A serine flanked by glutamates marks this site on the DUF86 domain-containing protein from Stappiaceae. In the starting model, its backbone hydrogen-bonded directly to the backbone of the binder, a nanobody, with a small hydrophobic patch close by.

Target sequence: MREPRHRLEDIQRAILDLRTFVADLDQAAFLKTPHEDRKTFRAVTACLQEIGEAVKALPPEVTTRHTDIPWRLIAGMRDHIAHEYFRVDADIIWATIESGELEALLEAVNEELK

Starting nanobody: EVQLVESGGGLVQPGGSLRLSCAASGFKIKYYLISWVRQAPGKGLEWIGRIKHSGSTYYNPSLKSLVTISRDNSKNTLYLQMNSLRAEDTATYYCARAGLGGRKVDEDGIDALAYWGQGTTVTVSS

Modelled complex:
């Protein structure tokens, strides 16, 4: 089993990568990526999947310190993306990116990595 | 637990102004996309606008001259300023936070709104 610090670093890196990948995109541009820029779309979905997997592996010691983070919903993000690959809705992915859940998660991760 | 509580509704005369508040608890509003939505009697939900993590605001084009969304992160409170109110603005007004598992409110937005307040009622009548 990887140490919790490695999981936290994976989450941090994945969130920062995701922000880089969408930095120049607005909603309309992202909604076109499944067909017009599949490289970006796959990179974004991979980041979300990695975040979900790493969060699912975090020990209760870490997650109970940050009760404002919806850990179970974030962990389920991996299962949602994986099960609906053929029906992945770019609207839902963009809403996730825009929701603020990842920003709140990044803050908690940064706190733990101090 | 995530909670949103709207306040500031009431009776107002046509042409009047009103500021609604949305007090948030269980999360920090500065991280989240939060929207105002309304429902007139007997009608469906109508998206009013949103404020994003960055502080950027976006509005329903049909309402953008009449409303302004702002927030006070230190008070964890979102505001909706409404001006030049008309009888057709009579509705229950909700604030709602985006989140995983949320549902879209209208076809022009992708706000997946997962957490909703109970609403505050505004009545515009002479």
């Amino acid at each position: 089993m990887r140490e919790p610090r490695h999981r936290l670093e994976d989450i941090q890196r994945a969130i920062l990568d995701l922000r880089t990948f969408v930095a120049d995109l607005d909603q309309a541009a992202f909604l076109k990526t499944p067909h017009e820029d599949r490289k970006t779309f796959r990179a974004v979905t991979a980041c979300l999947q990695e975040i979900g997997e790493a969060v699912k592996a975090l020990p209760p010691e870490v997650t109970t310190r940050h009760t404002d983070i919806p850990w179970r919903l974030i962990a389920g993000m991996r299962d949602h993306i994986a099960h609906e690959y053929f029906r992945v809705d770019a609207d839902i992915i963009w809403a996730t990116i825009e929701s603020g859940e990842l920003e709140a998660l990044l803050e908690a991760v940064n706190e733990e990595l101090k | 637990e995530v909670q949103l509580v709207e306040s500031g509704g009431g009776l107002v005369q046509p042409g009047g102004s009103l500021r609604l508040s949305c007090a948030a608890s269980g999360f920090k509003i500065k991280y989240y996309l939060i929207s105002w939505v309304r429902q007139a009697p007997g009608k469906g939900l109508e998206w009013i606008g949103r404020i994003k993590h960055s502080g950027s605001t976006y509005y329903n084009p049909s309402l953008k001259s009449l409303v302004t969304i702002s927030r006070d992160n230190s008070k964890n409170t979102l505001y909706l300023q409404m001006n030049s109110l008309r009888a057709e603005d009579t509705a229950t007004y909700y604030c709602a936070r985006a989140g995983l598992g949320g549902r879209k409110v209208d076809e022009d937005g992708i706000d997946a709104l997962a957490y909703w307040g109970q609403g505050t009622t505004v009545t515009v009548s002479s």

All structures and binding outcomes here were computed, and none was measured. Numbering runs sequentially along each chain and follows no antibody scheme.

That serine, target S99, paired with binder L33 in CDR1, while binder Y31 and Y32 lay along the target from G100 to E107. Binder K52, R97 and K104 formed salt bridges with target E98, E101 and D91, respectively. Binder L100 in CDR3 covered the patch formed by target L73, I74 and T96.

The first variant combined Y31V in CDR1 with K104R in CDR3 and gave a predicted gain. Valine kept the tyrosine's packing on target E103 and A104 but fell short of E107. Arginine gave up the lysine's salt bridge and only grazed target D89, D91 and I92. These thinner contacts do not explain the gain, but the variant became the current lead.

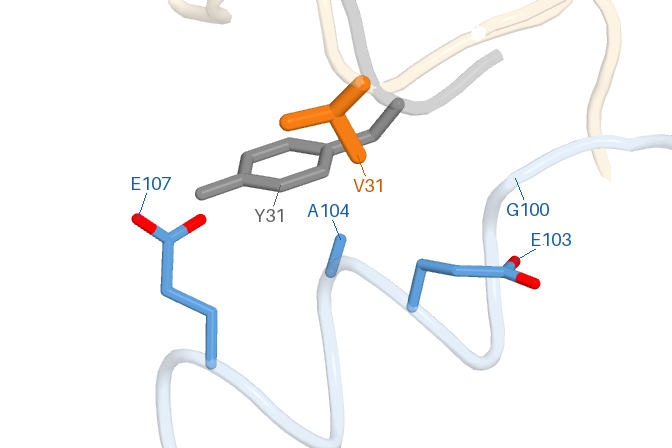
Binder Y31V, with the old side chain in gray, the new one in orange, and target G100, E103, A104 and E107 in blue. In every panel, a dashed line is a polar contact in that particular model; only those that persist from model to model count as bonds in the text.

V31H with D108Q had a positive predicted effect, and both swaps were carried forward. Histidine still rested on target E103 and A104 but also reached E107 and hydrogen-bonded to it, which a valine side chain cannot do. In CDR3, binder D108 had made a backbone hydrogen bond to target Q27, whereas glutamine found no lasting partner.

The pose also shifted. Binder K30 gained a salt bridge to target E107, binder Y32 a hydrogen bond to E101, and binder H53 packing against E103, while binder I110 left target Q27 and E98. A better polar match to the acidic helix may underlie the gain, though neither swap was tested alone.

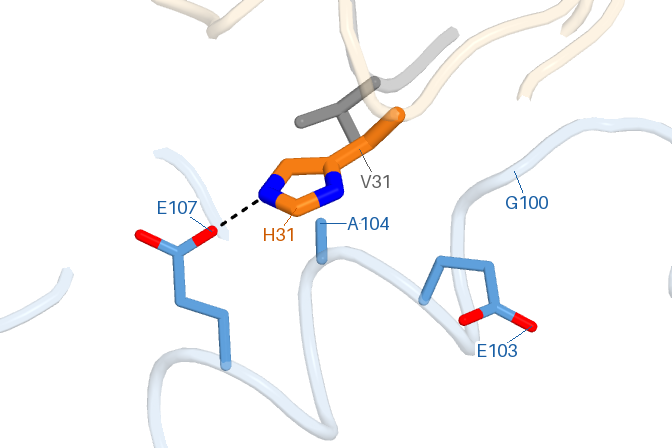
Binder V31H beside target G100, E103, A104 and E107.

Y32H with L100H produced a large predicted loss. In the current lead, binder Y32 lay against target G100, E101 and A104 and hydrogen-bonded to E101, while binder L100 contacted target L73, I74, T96 and E101. The variant could not be placed reliably, so its contacts are unknown. Histidine is shorter than tyrosine and more polar than leucine, and either mismatch could have mattered.

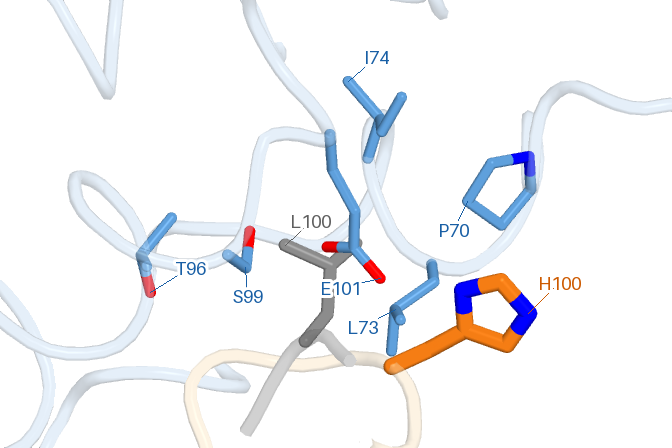
Binder L100H among target P70, L73, I74, T96 and E101.

Pairing K30R with G99A was predicted to destabilize the complex severely. Binder K30 in CDR1 had formed a salt bridge with target E107, and binder G99 in CDR3 had skimmed target S99 and E101. No dependable pose emerged. Because arginine keeps the charge, I suspect the alanine, whose methyl group could crowd the surface or restrict the loop next to binder L100.

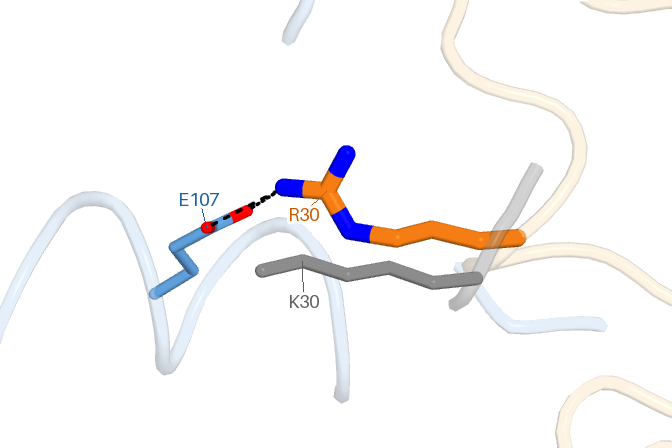
Binder K30R and target E107.

For K28H with R104T, the predicted effect was strongly negative. In the current lead, binder K28 in CDR1 paired with target E107, and binder R104 had settled into a hydrogen bond with target Q27 and a salt bridge with E98. The variant had no clear placement. Both replacements are shorter and largely uncharged, so lost reach or weaker attraction to this acidic surface may have contributed.

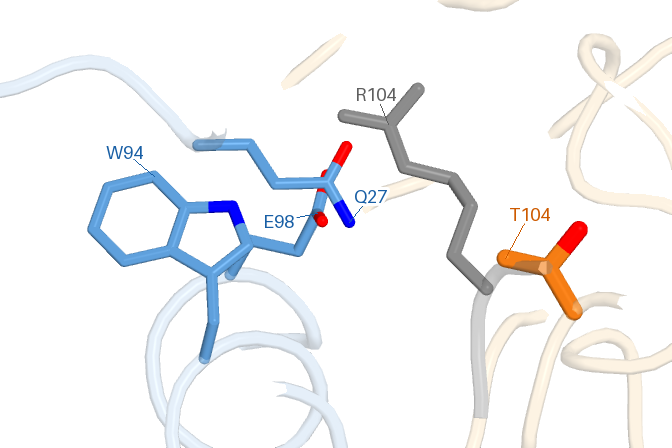
Binder R104T, laid onto the earlier design's pose, with target Q27, W94 and E98.

Y32N and G101S together brought a steep predicted loss and left the binding geometry unresolved. Asparagine probably could not replace the broad ring that binder Y32 laid over target G100, E101 and A104. Binder G101 in CDR3 had only brushed target I92 and T96, but a glycine can matter for the backbone shape it permits.

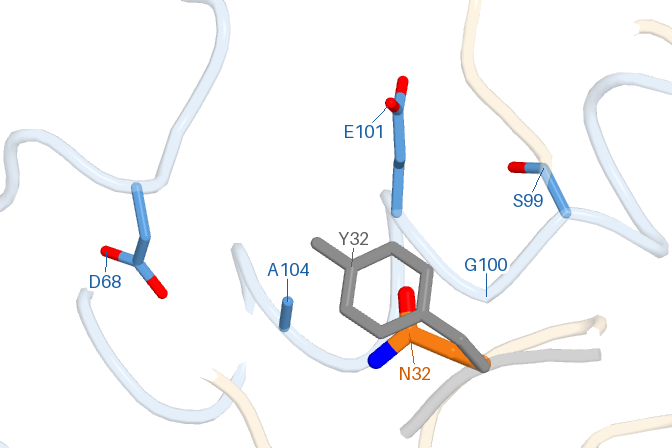
Binder Y32N near target G100, E101 and A104.

The next variant carried K28Y and H31L, both in CDR1, and was predicted to bind far more weakly. Binder K28 had offered target E107 a salt bridge, and binder H31 had offered it a hydrogen bond. There was no trustworthy new pose to inspect, but tyrosine lacks the charge and leucine the donor, so that glutamate may have been left poorly partnered.

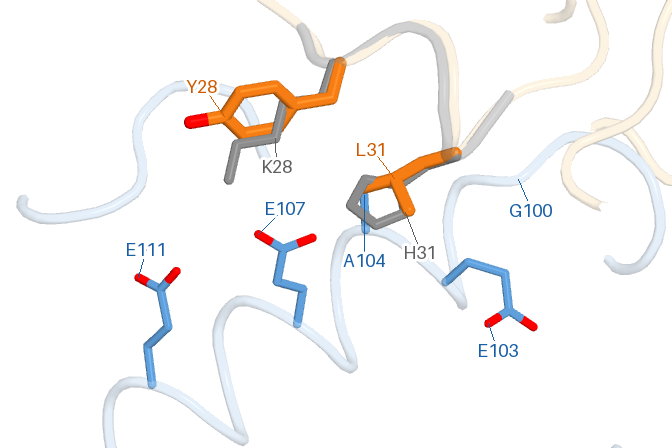
Binder H31L and K28Y, overlaid on the earlier design's pose, with target E103, A104, E107 and E111.

A large predicted loss followed G99A with L100V, and the nanobody's position became uncertain. Valine is hydrophobic, but it is shorter than leucine and branches next to the backbone, so it may not have reached target L73 and I74. The alanine, facing target S99 and E101, had also appeared in an earlier loss and could have been responsible instead.

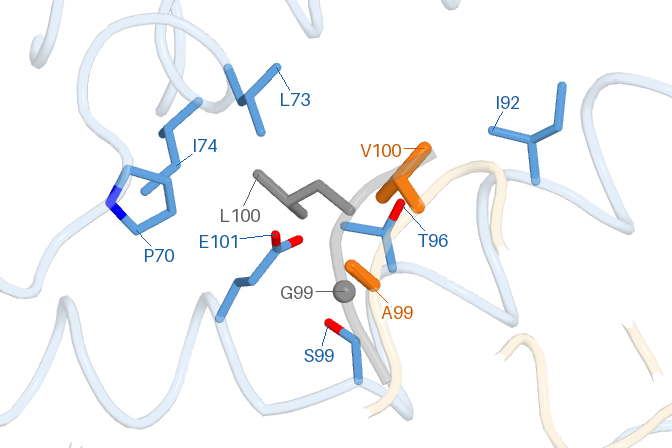
Binder L100V and G99A with target L73, I74, T96, S99 and E101.

L33D with R104T was predicted to destabilize the complex greatly. Besides its backbone bond to target S99, binder L33 had packed against E98 and S99. Aspartate would put a negative charge beside target E98 just as threonine removed the arginine paired with it. Repulsion is a reasonable inference, although no reliable structure was available to show it.

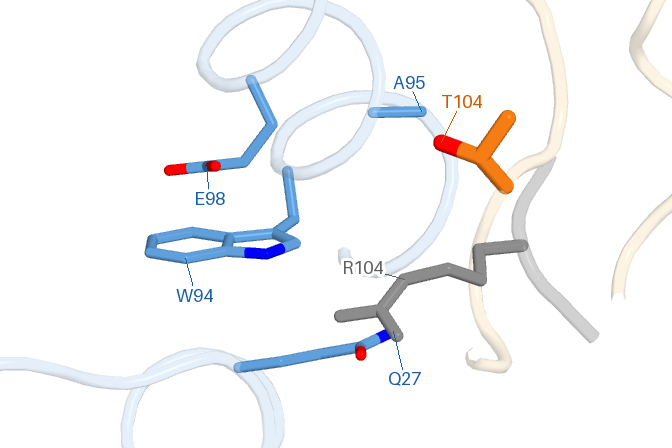
Binder R104T beside target Q27, W94, A95 and E98.

With Y32R and G99R, the predicted effect was sharply negative, and no convincing complex formed. Extra positive charge might seem suited to the neighborhood of target E101. However, one arginine replaced a well-seated aromatic ring, and the other put a long chain where glycine had passed close to target S99. Shape probably outweighed charge here.

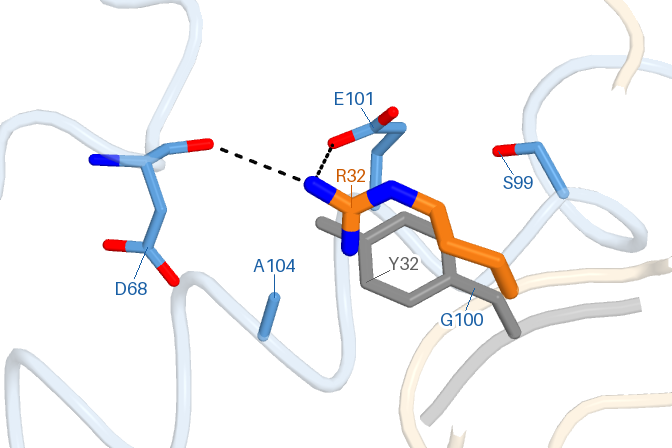
Binder Y32R with target D68, S99, G100, E101 and A104.

Swapping in L100F and R103E led to a heavy predicted loss. Binder R103 in CDR3 had formed salt bridges with target D89 and D91 and leaned on I92, so glutamate would face like charges. Phenylalanine may also have been too bulky for the leucine's place on target L73 and I74. The pose was indeterminate, and the two effects cannot be separated.

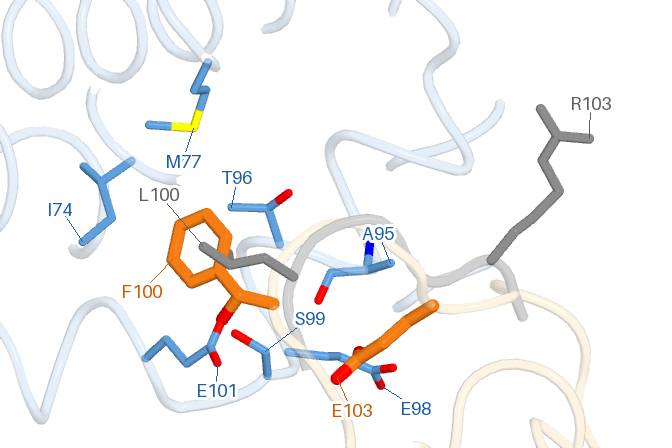
Binder L100F and R103E with target I74, M77, A95, T96 and E101.

H53Y with G99R came out far below the current lead in predicted binding, without a credible pose. Binder H53 in CDR2 had rested on target E103, where a larger ring might fit poorly. G99R was shared with another large loss, which again suggests little room for a side chain near target S99 and E101.

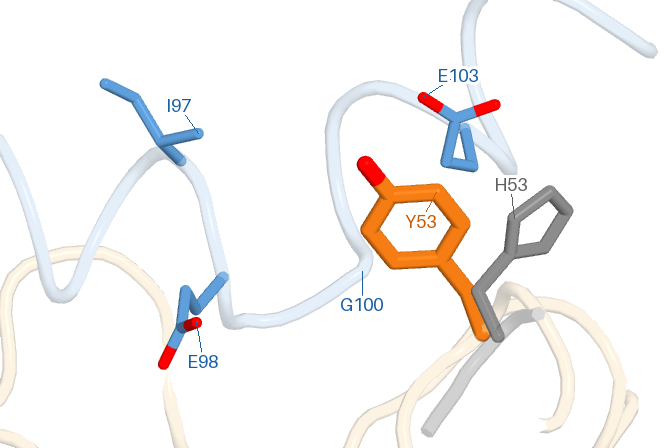
Binder H53Y near target I97, E98, G100 and E103.

The combination of L33R and R104K gave a large predicted loss and no settled arrangement. Lysine keeps the charge that binder R104 presented to target E98, though perhaps not its hydrogen bond to Q27. Since the starting design had docked with lysine there, the likelier cause is the replacement of a compact leucine against target E98 and S99.

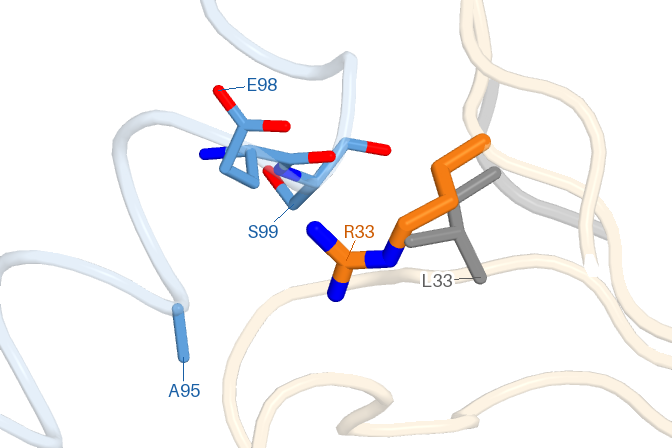
Binder L33R beside target A95, E98 and S99.

R97Q and G102V, both in CDR3, were predicted to weaken binding drastically. Glutamine cannot keep the salt bridge from binder R97 to target E101, and valine adds bulk where binder G102 had lightly touched target I92 and A95. Either could explain the result, as the new contacts could not be determined.

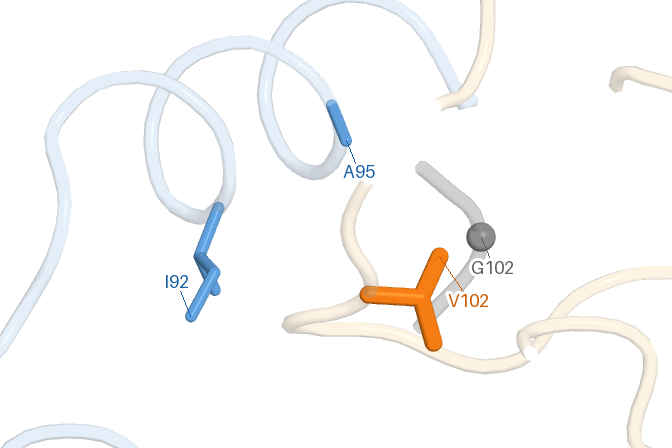
Binder G102V with target I92 and A95.

For L33F with G99E, the prediction was a severe loss, with the pose in doubt. A phenyl ring against target E98 and S99 might have disturbed the backbone pairing made by binder L33. Glutamate at binder position 99 would bring both bulk and negative charge toward target E101.

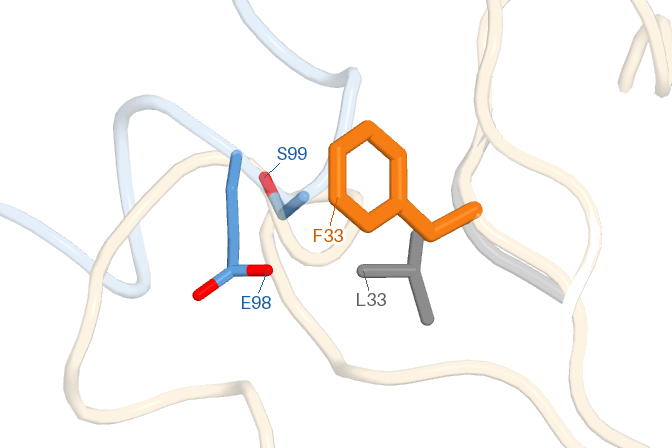
Binder L33F, placed on the earlier design's pose, with target E98 and S99.

A98M with G102E had a negative predicted effect, though a less drastic one. In CDR3, methionine extended the alanine's contact with target S99 to A95 and E98. Glutamate still grazed target A95 but lost the glycine's light touch on I92. The extra packing was not enough, perhaps because the methionine crowded the loop or the new charge suited the acidic surface poorly. The current lead stayed unchanged.

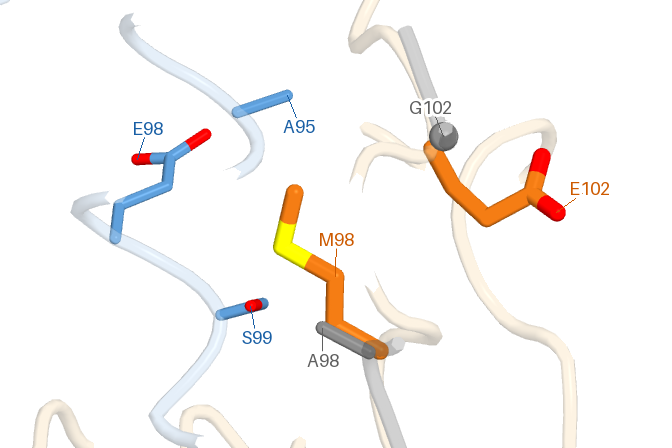
Binder A98M and G102E near target A95, E98 and S99.

G26R with R104Y was predicted to stabilize the complex, and this variant became the current lead. Binder position 26 in CDR1 made only glancing contact with target D68, whether as glycine or arginine. At binder position 104, tyrosine traded the hydrogen bond to target Q27 and the salt bridge to E98 for packing on Q27 and A95. That salt bridge was evidently dispensable in this setting. The ring may suit the surface better, although longer-range attraction from binder R26 could also have helped.

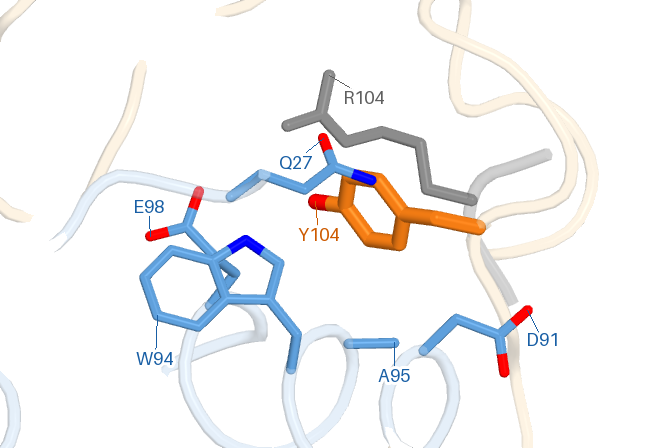
Binder R104Y among target Q27, D91, W94, A95 and E98.

Against this new lead, L100H with Y104H showed a large predicted loss and could not be docked with confidence. The swaps put a polar ring in the leucine's place on target L73 and I74, and a smaller ring in the tyrosine's place on Q27 and A95. Both variants containing L100H fared badly, consistent with a patch that prefers a nonpolar partner.

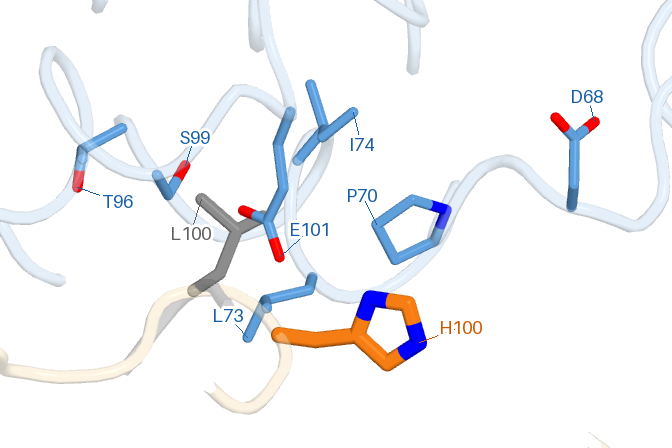
Binder L100H with target P70, L73, I74, T96 and E101.

K52H with R103H had a strongly negative predicted effect. In the current lead, binder K52 in CDR2 formed a salt bridge with target E98, while binder R103 paired with target D89 and lay against I92. The variant's interface was undefined, but short, mostly neutral histidines would be unlikely to maintain those charge pairs.

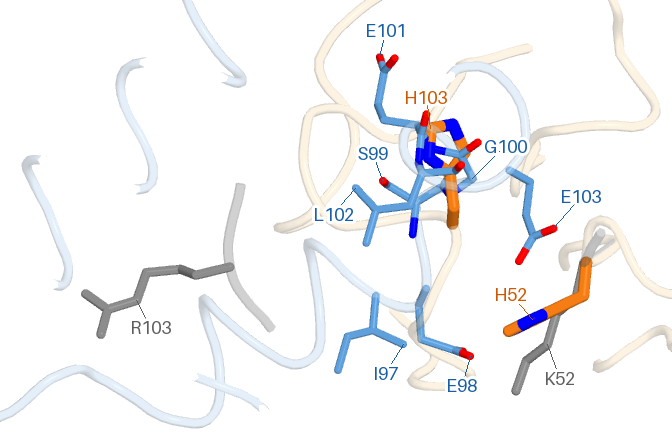
Binder R103H and K52H, superposed on the earlier design's pose, with target I97 through E103.

The best design overall was the variant that introduced G26R and R104Y. It differed from the start by G26R, Y31H, K104Y and D108Q, had a confidently modelled interface, and was predicted to bind far better than the start.

Final nanobody: EVQLVESGGGLVQPGGSLRLSCAASRFKIKHYLISWVRQAPGKGLEWIGRIKHSGSTYYNPSLKSLVTISRDNSKNTLYLQMNSLRAEDTATYYCARAGLGGRYVDEQGIDALAYWGQGTTVTVSS

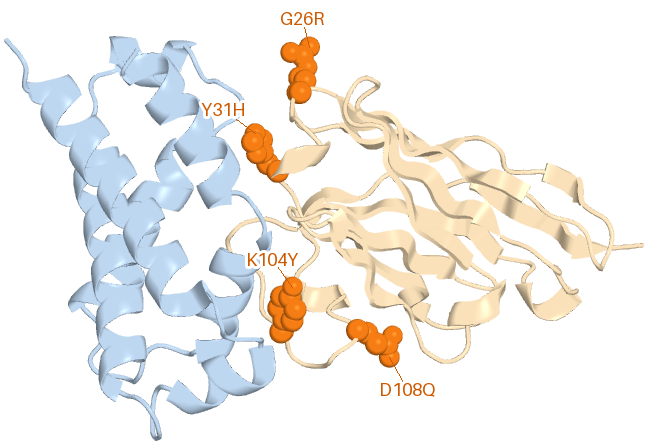
The whole final complex, with the target in pale blue, the binder in pale orange, and side chains that differ from the start as orange spheres.

Since every swap came with a partner, the preferences of single positions remain inferences. Taken together, the predictions favor a binder that meets this acidic site with long basic side chains: K28 and K30 for target E107, K52 for target E98, R97 for target E101 and R103 for target D89. In CDR1 they favor rings that both pack and hydrogen-bond, with H31 at target E107 and Y32 at target E101, followed by a leucine at 33 whose backbone pairs with target S99. In CDR3 they favor a small A98, a leucine at 100 over target L73, I74 and T96, and a tyrosine at 104 against target Q27 and A95.

The predictions argue against adding side chains to the binder's glycines at 99, 101 and 102, changing the size or polarity of its leucines at 33 and 100, shortening or neutralizing the salt-bridging residues just named, and placing acids opposite the target's own. Even on so acidic a surface, added positive charge appears acceptable only where there is room for it.